The target was the excreted virulence factor EspC (Type VII ESX diderm), from Actinomycetes.

Target sequence: MGSSPQHPLESVHRARDALQQATTAQAHADPARQDLPAYGSALLGTLSALGGLTRVLADQLEQIDRERVRREALRDHPHEAVEHAIEHLNNLRRVLNMAVADAENYWSTVEHFWADTESPPEDRD

Starting minibinder: IEKLEREIKRLTREMKAINKVAIGTQREIVDVAGEIYRKEEAGDEEGAEEFERRKAELKRELRPLEDEADEILARYLELAAELRAARRRAAA

Computed backbone of the complex, before any changes:
């Protein structure tokens, strides 16, 4: 990325596009044995990074000037609207944290796929 | 190995329980924000200030819940890595 005023959102869009491209490519591929645990690690890292982004966005919303939001967004209830947005981002982060745990379970399961005649413990509860 | 599996399951349940409380606290913050607006529209500055203090109190309560959930996930991932290593030793 050169000297242009790179907006951070463009990086998020590139990540989305890369994931969409990977999804398409994988749908036409026959997964190799080593790919199964590699995807577990990769999914965990991707979800964790997304959780970090939601935390940053929520923290920035905590600092927003609510009077300015009311004037510019023509909203009647800027304090409540900002808290709703924060609530949604924090709830999204909570879901992402549970998804990270699920990605870990998948990774742990498939890492032992060929070394164990019994299936690894499945994610329970 | 069994102790690690049991502890990982316990951490998952604990994180879910903390998240449930945090969700409720966040909803309450939104409700209080609505009360602040209503008091301000009515010209009740003292009432608005009381709800502002309540909102700040709720946010102070929420912070340790979020921190605890983060700590639990970190411990979860640590134990998961230990479990993977223990399973590899047992398979050797």
């Amino acid at each position: 990325m050169g000297s242009s005023p790179q907006h951070p959102l463009e990086s998020v869009h590139r990540a989305r596009d890369a994931l969409q491209q990977a999804t398409t490519a994988q749908a036409h591929a026959d997964p190799a044995r080593q790919d199964l645990p590699a995807y577990g690690s990769a999914l965990l890292g991707t979800l964790s990074a997304l959780g970090g982004l939601t935390r940053v966005l929520a923290d920035q919303l905590e600092q927003i000037d609510r009077e300015r939001v009311r004037r510019e967004a023509l909203r009647d209830h800027p304090h409540e609207a900002v808290e709703h947005a924060i609530e949604h981002l924090n709830n999204l982060r909570r879901v992402l944290n549970m998804a990270v745990a699920d990605a870990e379970n998948y990774w742990s399961t498939v890492e032992h796929f060929w070394a164990d005649t019994e299936s690894p413990p499945e994610d329970r509860d | 190995i069994e102790k690690l599996e049991r502890e990982i399951k316990r951490l998952t349940r604990e994180m879910k329980a903390i998240n449930k409380v945090a969700i409720g606290t966040q909803r309450e913050i939104v409700d209080v924000a609505g009360e602040i607006y209503r008091k301000e529209e009515a010209g009740d500055e003292e009432g608005a200030e009381e709800f502002e203090r309540r909102k700040a109190e709720l946010k102070r309560e929420l912070r340790p819940l979020e921190d605890e959930a983060d700590e639990i996930l970190a411990r979860y991932l640590e134990l998961a890595a230990e479990l993977r290593a223990a399973r590899r030793r047992a398979a050797a």

Nothing here was measured at the bench: the structures and the binding outcomes are all predictions.

The first step, E5→W + E66→Q + R84→D + R88→I, gave a binder predicted to bind more loosely than the starting design, which remained the template. Position 5 had made no lasting contact, but the other replacements removed salt bridges from the binder's second helix: E66 to target R94, R84 to target E104 and E111, and R88 to E111. An aspartate facing those glutamates would plausibly be repelled, though the variant could not be placed reliably enough to tell.

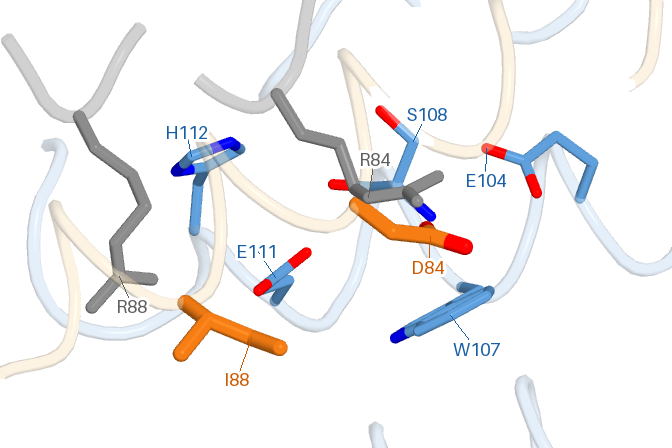
R84→D and R88→I, laid onto the earlier pose near target E104, W107 and E111, with old side chains gray, new ones orange and target residues blue. The close-ups each come from a single predicted structure, whose polar contacts are dashed; the text goes by what most predictions agree on, which may be fewer bonds.

Per the model, K9→W + I23→Q + I29→N + K59→N probably impaired recognition of the target. Binder K9 had no regular partner and I23 only grazed the target, whereas I29 had rested on target E83 and K59 had paired with E62 and E83. Losing both packing and charge around E83 may have hurt, but again no trustworthy pose emerged.

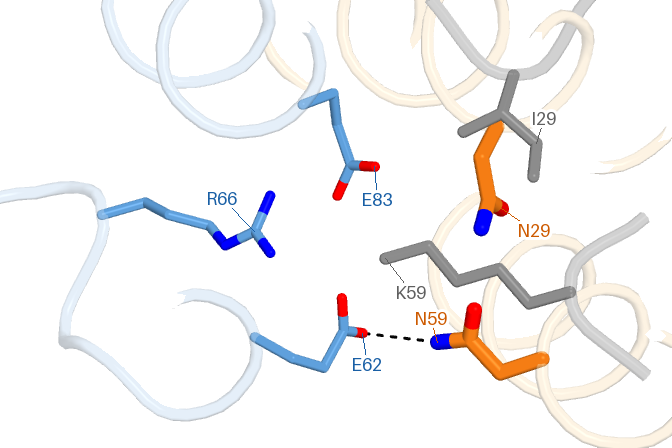
K59→N and I29→N beside target E62, R66 and E83.

With Y37→R + K59→A + L62→I + R87→S, the binder's predicted hold on the target loosened. Binder Y37 had lain against the target's D76–H77 loop, R87 against H112, and L62 just within reach of R94. The K59 salt bridges were given up again, but with the binding geometry uncertain, no single replacement could be blamed.

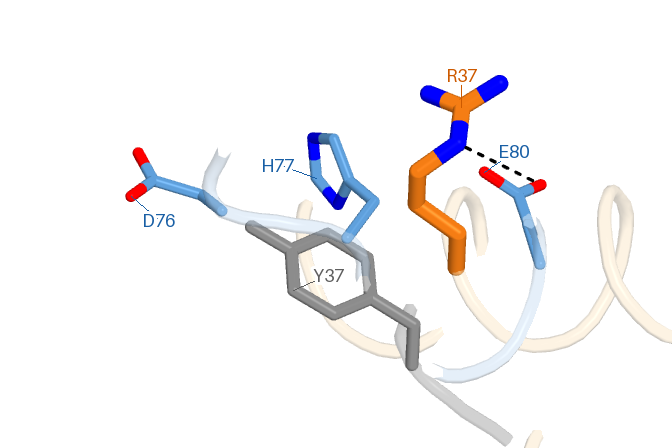
Y37→R near target D76, H77 and E80.

Carrying A33→I alone, the binder was impaired in computed binding and had no dependable pose. This first-helix alanine had sat against target H79, E80 and E83. I would infer that the helices approached too closely there to admit a branched side chain.

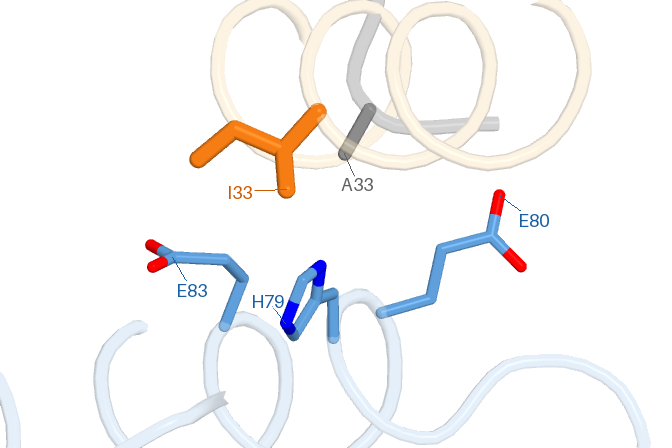
A33→I against target H79, E80 and E83.

Y37→D appeared to improve predicted binding greatly, and it became the template. Where the tyrosine had leaned on target D76 and H77, the aspartate packed against H77 and H79 and hydrogen-bonded to the backbone of H79 and E80. Those residues lie in the first turn of a target helix, where exposed amides and the helix dipole welcome a carboxylate. This looked like a helix cap supplied by the binder, apparently worth the nearby negative charge of E80. Binder E41 also gained a hydrogen bond to target H77, and binder K55 settled against E83.

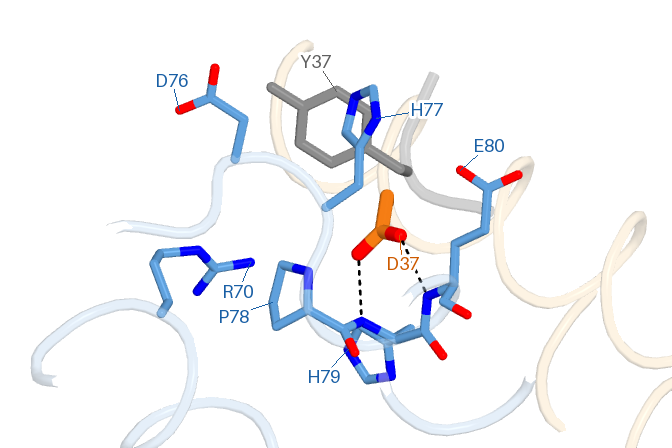
Y37→D beside target H77, P78, H79 and E80.

Versus the template, I23→V was predicted to bind about equally well and was not adopted. Both side chains packed against target R94, so the extra methyl group seemed dispensable.

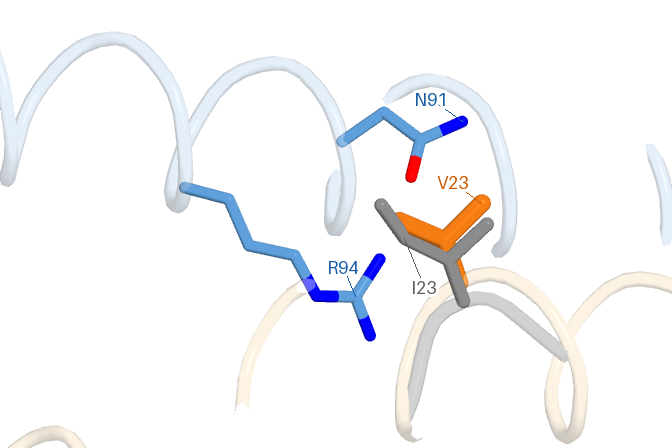
I23→V near target N91 and R94.

The binder with I23→Y + V30→Y + D70→S + R84→Y was expected to bind far more loosely. Binder Y23 reached target N91 as well as R94, while Y30 kept H84 and exchanged E83 and E87 for E80. On the second helix, S70 offered one hydrogen bond to target R55 in place of salt bridges to R55 and R93. Binder Y84 retained W107 but lost the pairing with E104 and E111. The added aromatic surface presumably could not repay so much lost charge complementarity.

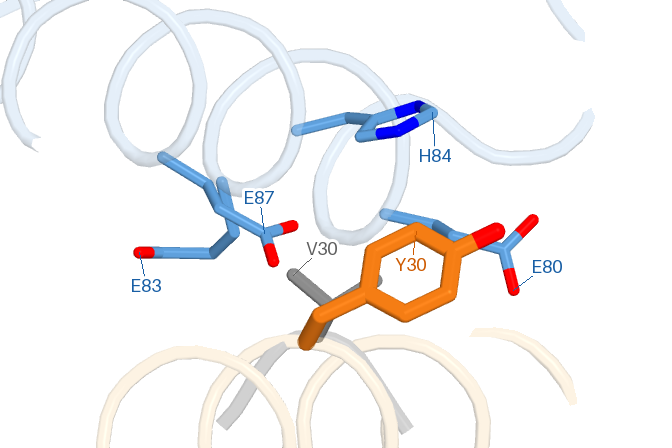
V30→Y among target E80, E83, H84 and E87.

In the model, D37→N probably impaired recognition severely. The asparagine still touched target H77 and H79 and hydrogen-bonded to H77, but the backbone bonds to H79 and E80 vanished, along with the bond from binder E41 to H77. Since the two side chains are nearly the same size, this pointed to the carboxylate itself as the important feature.

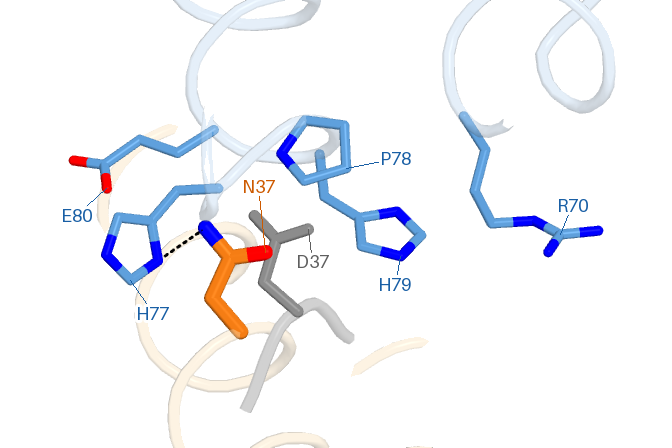
D37→N beside target H77, H79 and E80.

With Q26→D, the modelled hold tightened, and the replacement joined the template. The glutamine, midway along the first helix, had packed on target E87 and N90 and hydrogen-bonded to R94. The aspartate stayed against E87, hydrogen-bonded to N90 and formed a salt bridge with R94. Turning a neutral contact with that arginine into a charged one was the likely benefit.

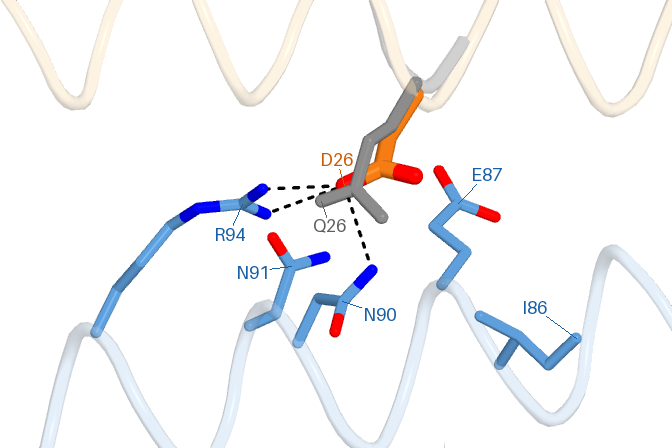
Q26→D near target E87, N90 and R94.

Carrying N19→F + A33→S + E40→R + R87→E, the binder was heavily impaired in predicted binding. Binder F19 spread from target R94 onto N97 and M98, S33 kept the alanine's neighbors, and R40 still hydrogen-bonded to target H79. The new glutamate at binder position 87 added a hydrogen bond to H112, while binder R84 lost its salt bridge to E111. These modest shifts did not account for so large a drop.

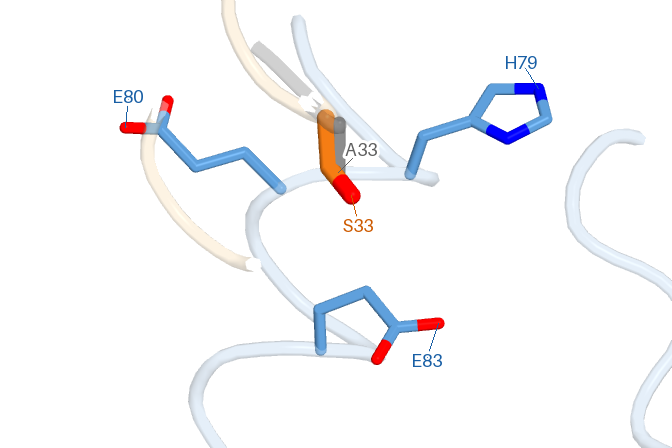
A33→S against target H79, E80 and E83.

N19→L by itself appeared to impair binding in the calculation. The leucine kept the contact with target R94 and added M98, seemingly a good hydrophobic match, while the distant bridge from binder R84 to target E111 dropped out. The local contacts offered no clear explanation.

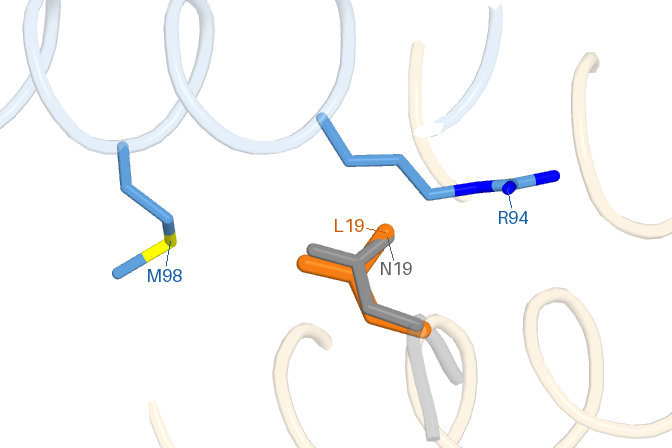
N19→L beside target R94 and M98.

Versus the template, N19→Y + D37→E + E66→Q + R88→F was predicted to bind worse. Binder Y19 covered target R94, N97 and M98 and hydrogen-bonded to N97. E37 preserved the backbone cap, although binder A33 and I36 slipped off target H79, perhaps displaced by the longer side chain. Binder Q66 reduced the salt bridge with R94 to a hydrogen bond, and F88 gave up target E111 without finding another partner. Any of these could have contributed.

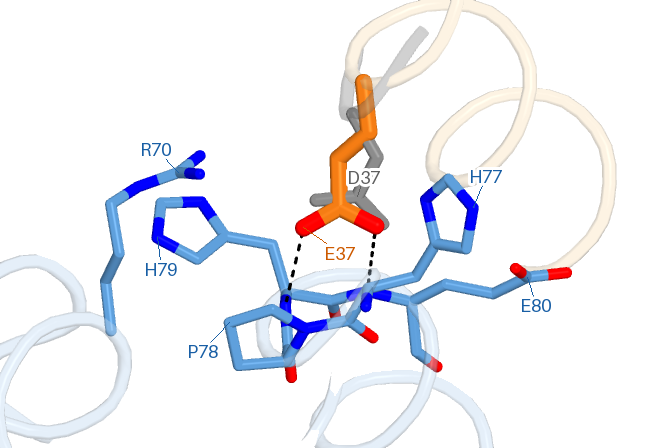
D37→E beside target H77, H79 and E80.

The next step, I36→V + E41→M + E66→K + R84→Q, gave a binder expected to bind more loosely. Binder V36 still met target H79, but M41 could not keep the hydrogen bond to H77. K66 reversed the charge facing target R94 and bonded to N90 instead. Binder Q84 held W107 but had only a hydrogen bond to E104 in place of two salt bridges. Binder L73, Y76 and L77 each lost a contact too, suggesting a less well seated second helix.

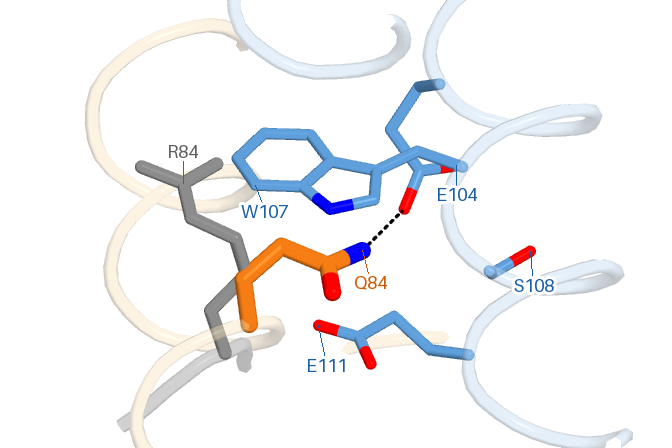
R84→Q near target E104, W107 and E111, with the old binder laid onto the new pose.

Per the model, I18→T probably left recognition intact, and the template was unchanged. Neither side chain at this first-helix position engaged the target consistently.

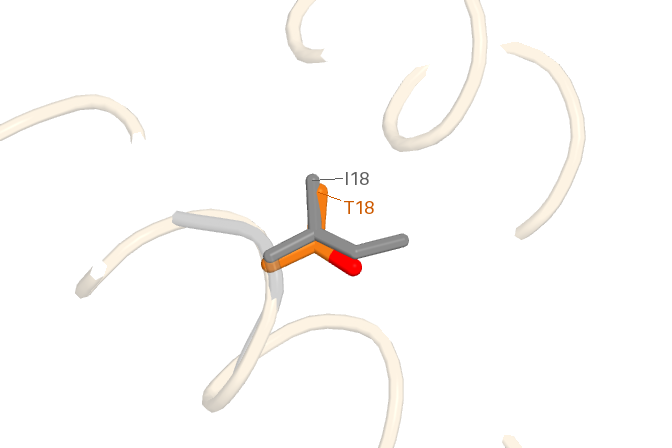
I18→T, with no target residue close enough to draw.

With N19→S + E40→Q + D70→L + A81→L, the predicted hold loosened drastically, leaving no reliable pose. Binder N19 had rested on target R94, E40 had hydrogen-bonded to H79, and A81 had just brushed E104. My chief suspect was the leucine replacing binder D70, which could not pair with target R55 and R93, but it was never tested alone.

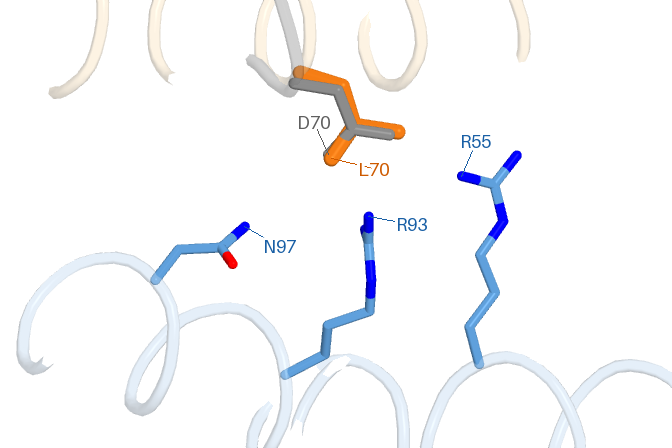
D70→L, laid onto the earlier pose near target R55, R93 and N97.

Carrying I23→V + E66→D + A80→G + R87→Q, the binder was improved in predicted binding, and all four passed into the template. Binder D66 kept the salt bridge to target R94, and Q87 stayed on H112. V23 and G80 made only glancing contacts where their predecessors had packed on target R94 and E104, respectively. Meanwhile binder A22 came onto R94 and D70 gained a hydrogen bond to N97, although binder R84 lost its bridge to E111. Shorter side chains may have let the helices settle closer, but the credit belonged to the set, and I23→V alone had earlier been neutral.

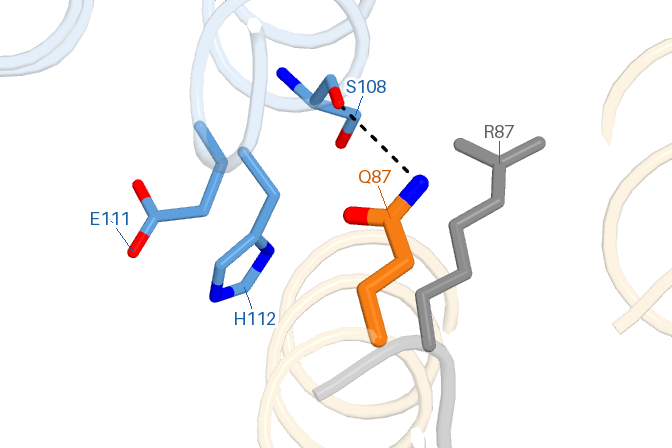
R87→Q near target S108, E111 and H112.

D37→A appeared to weaken computed binding. The alanine touched only target H77, with no means of capping the helix, and binder A33, I36 and E40 all lost contact with H79. The aspartate thus seemed to hold its neighbors in place as well.

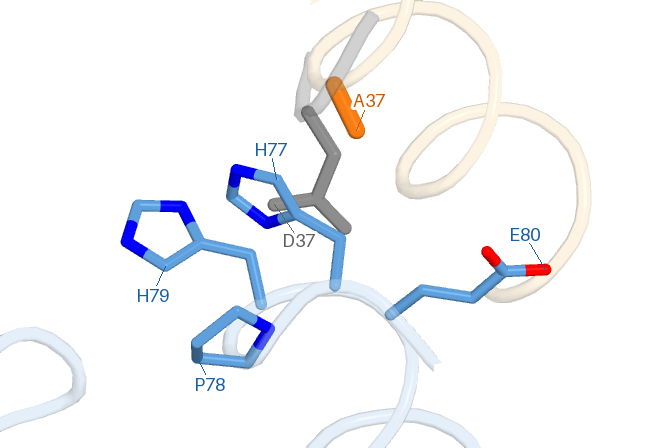
D37→A beside target H77, H79 and E80.

Versus the template, E50→R was predicted to bind about equally well and was not kept. This second-helix position had no persistent target contact with either charge.

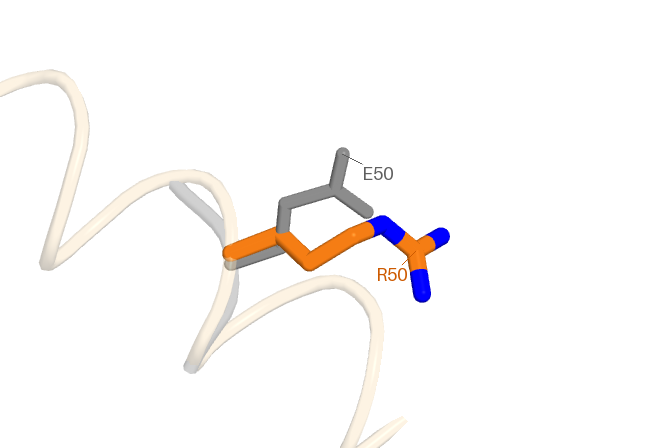
E50→R, with no target residue close enough to draw.

The best design therefore carried I23→V + Q26→D + Y37→D + E66→D + A80→G + R87→Q. It had a confidently modelled interface and was predicted to bind far better than the start.

Final sequence: IEKLEREIKRLTREMKAINKVAVGTDREIVDVAGEIDRKEEAGDEEGAEEFERRKAELKRELRPLDDEADEILARYLELGAELRAAQRRAAA

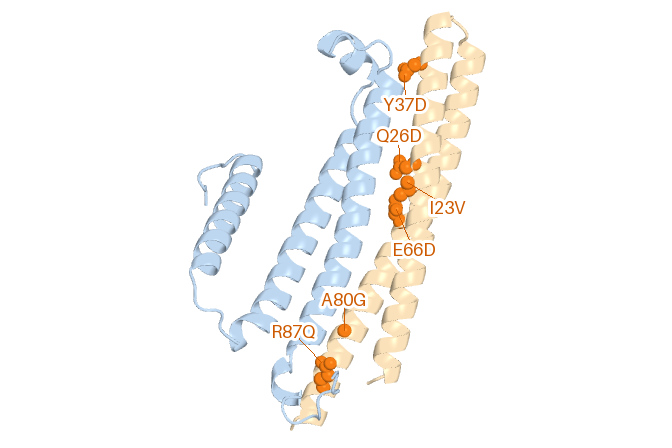
The final complex, with the target pale blue, the binder pale orange and side chains that differ from the start as orange spheres.

Above all, the predictions favored aspartate at binder position 37, capping the target backbone at H79 and E80; tyrosine, asparagine and alanine were all poorer. They also favored a small alanine at 33 and an aspartate at 26 to engage target N90 and R94. On the second helix, the evidence came from combined replacements but supported acids at 66 and 70 facing target R94, R55 and R93, lysine at 59 for E62 and E83, and arginines at 84 and 88 for E104 and E111. Binder L73, Y76 and L77 supplied packing around target V100, A101 and E104, though they were never varied. The things to avoid were bulk at 33, hydrophobic replacements for N19, and trading charge pairs for greasy surface.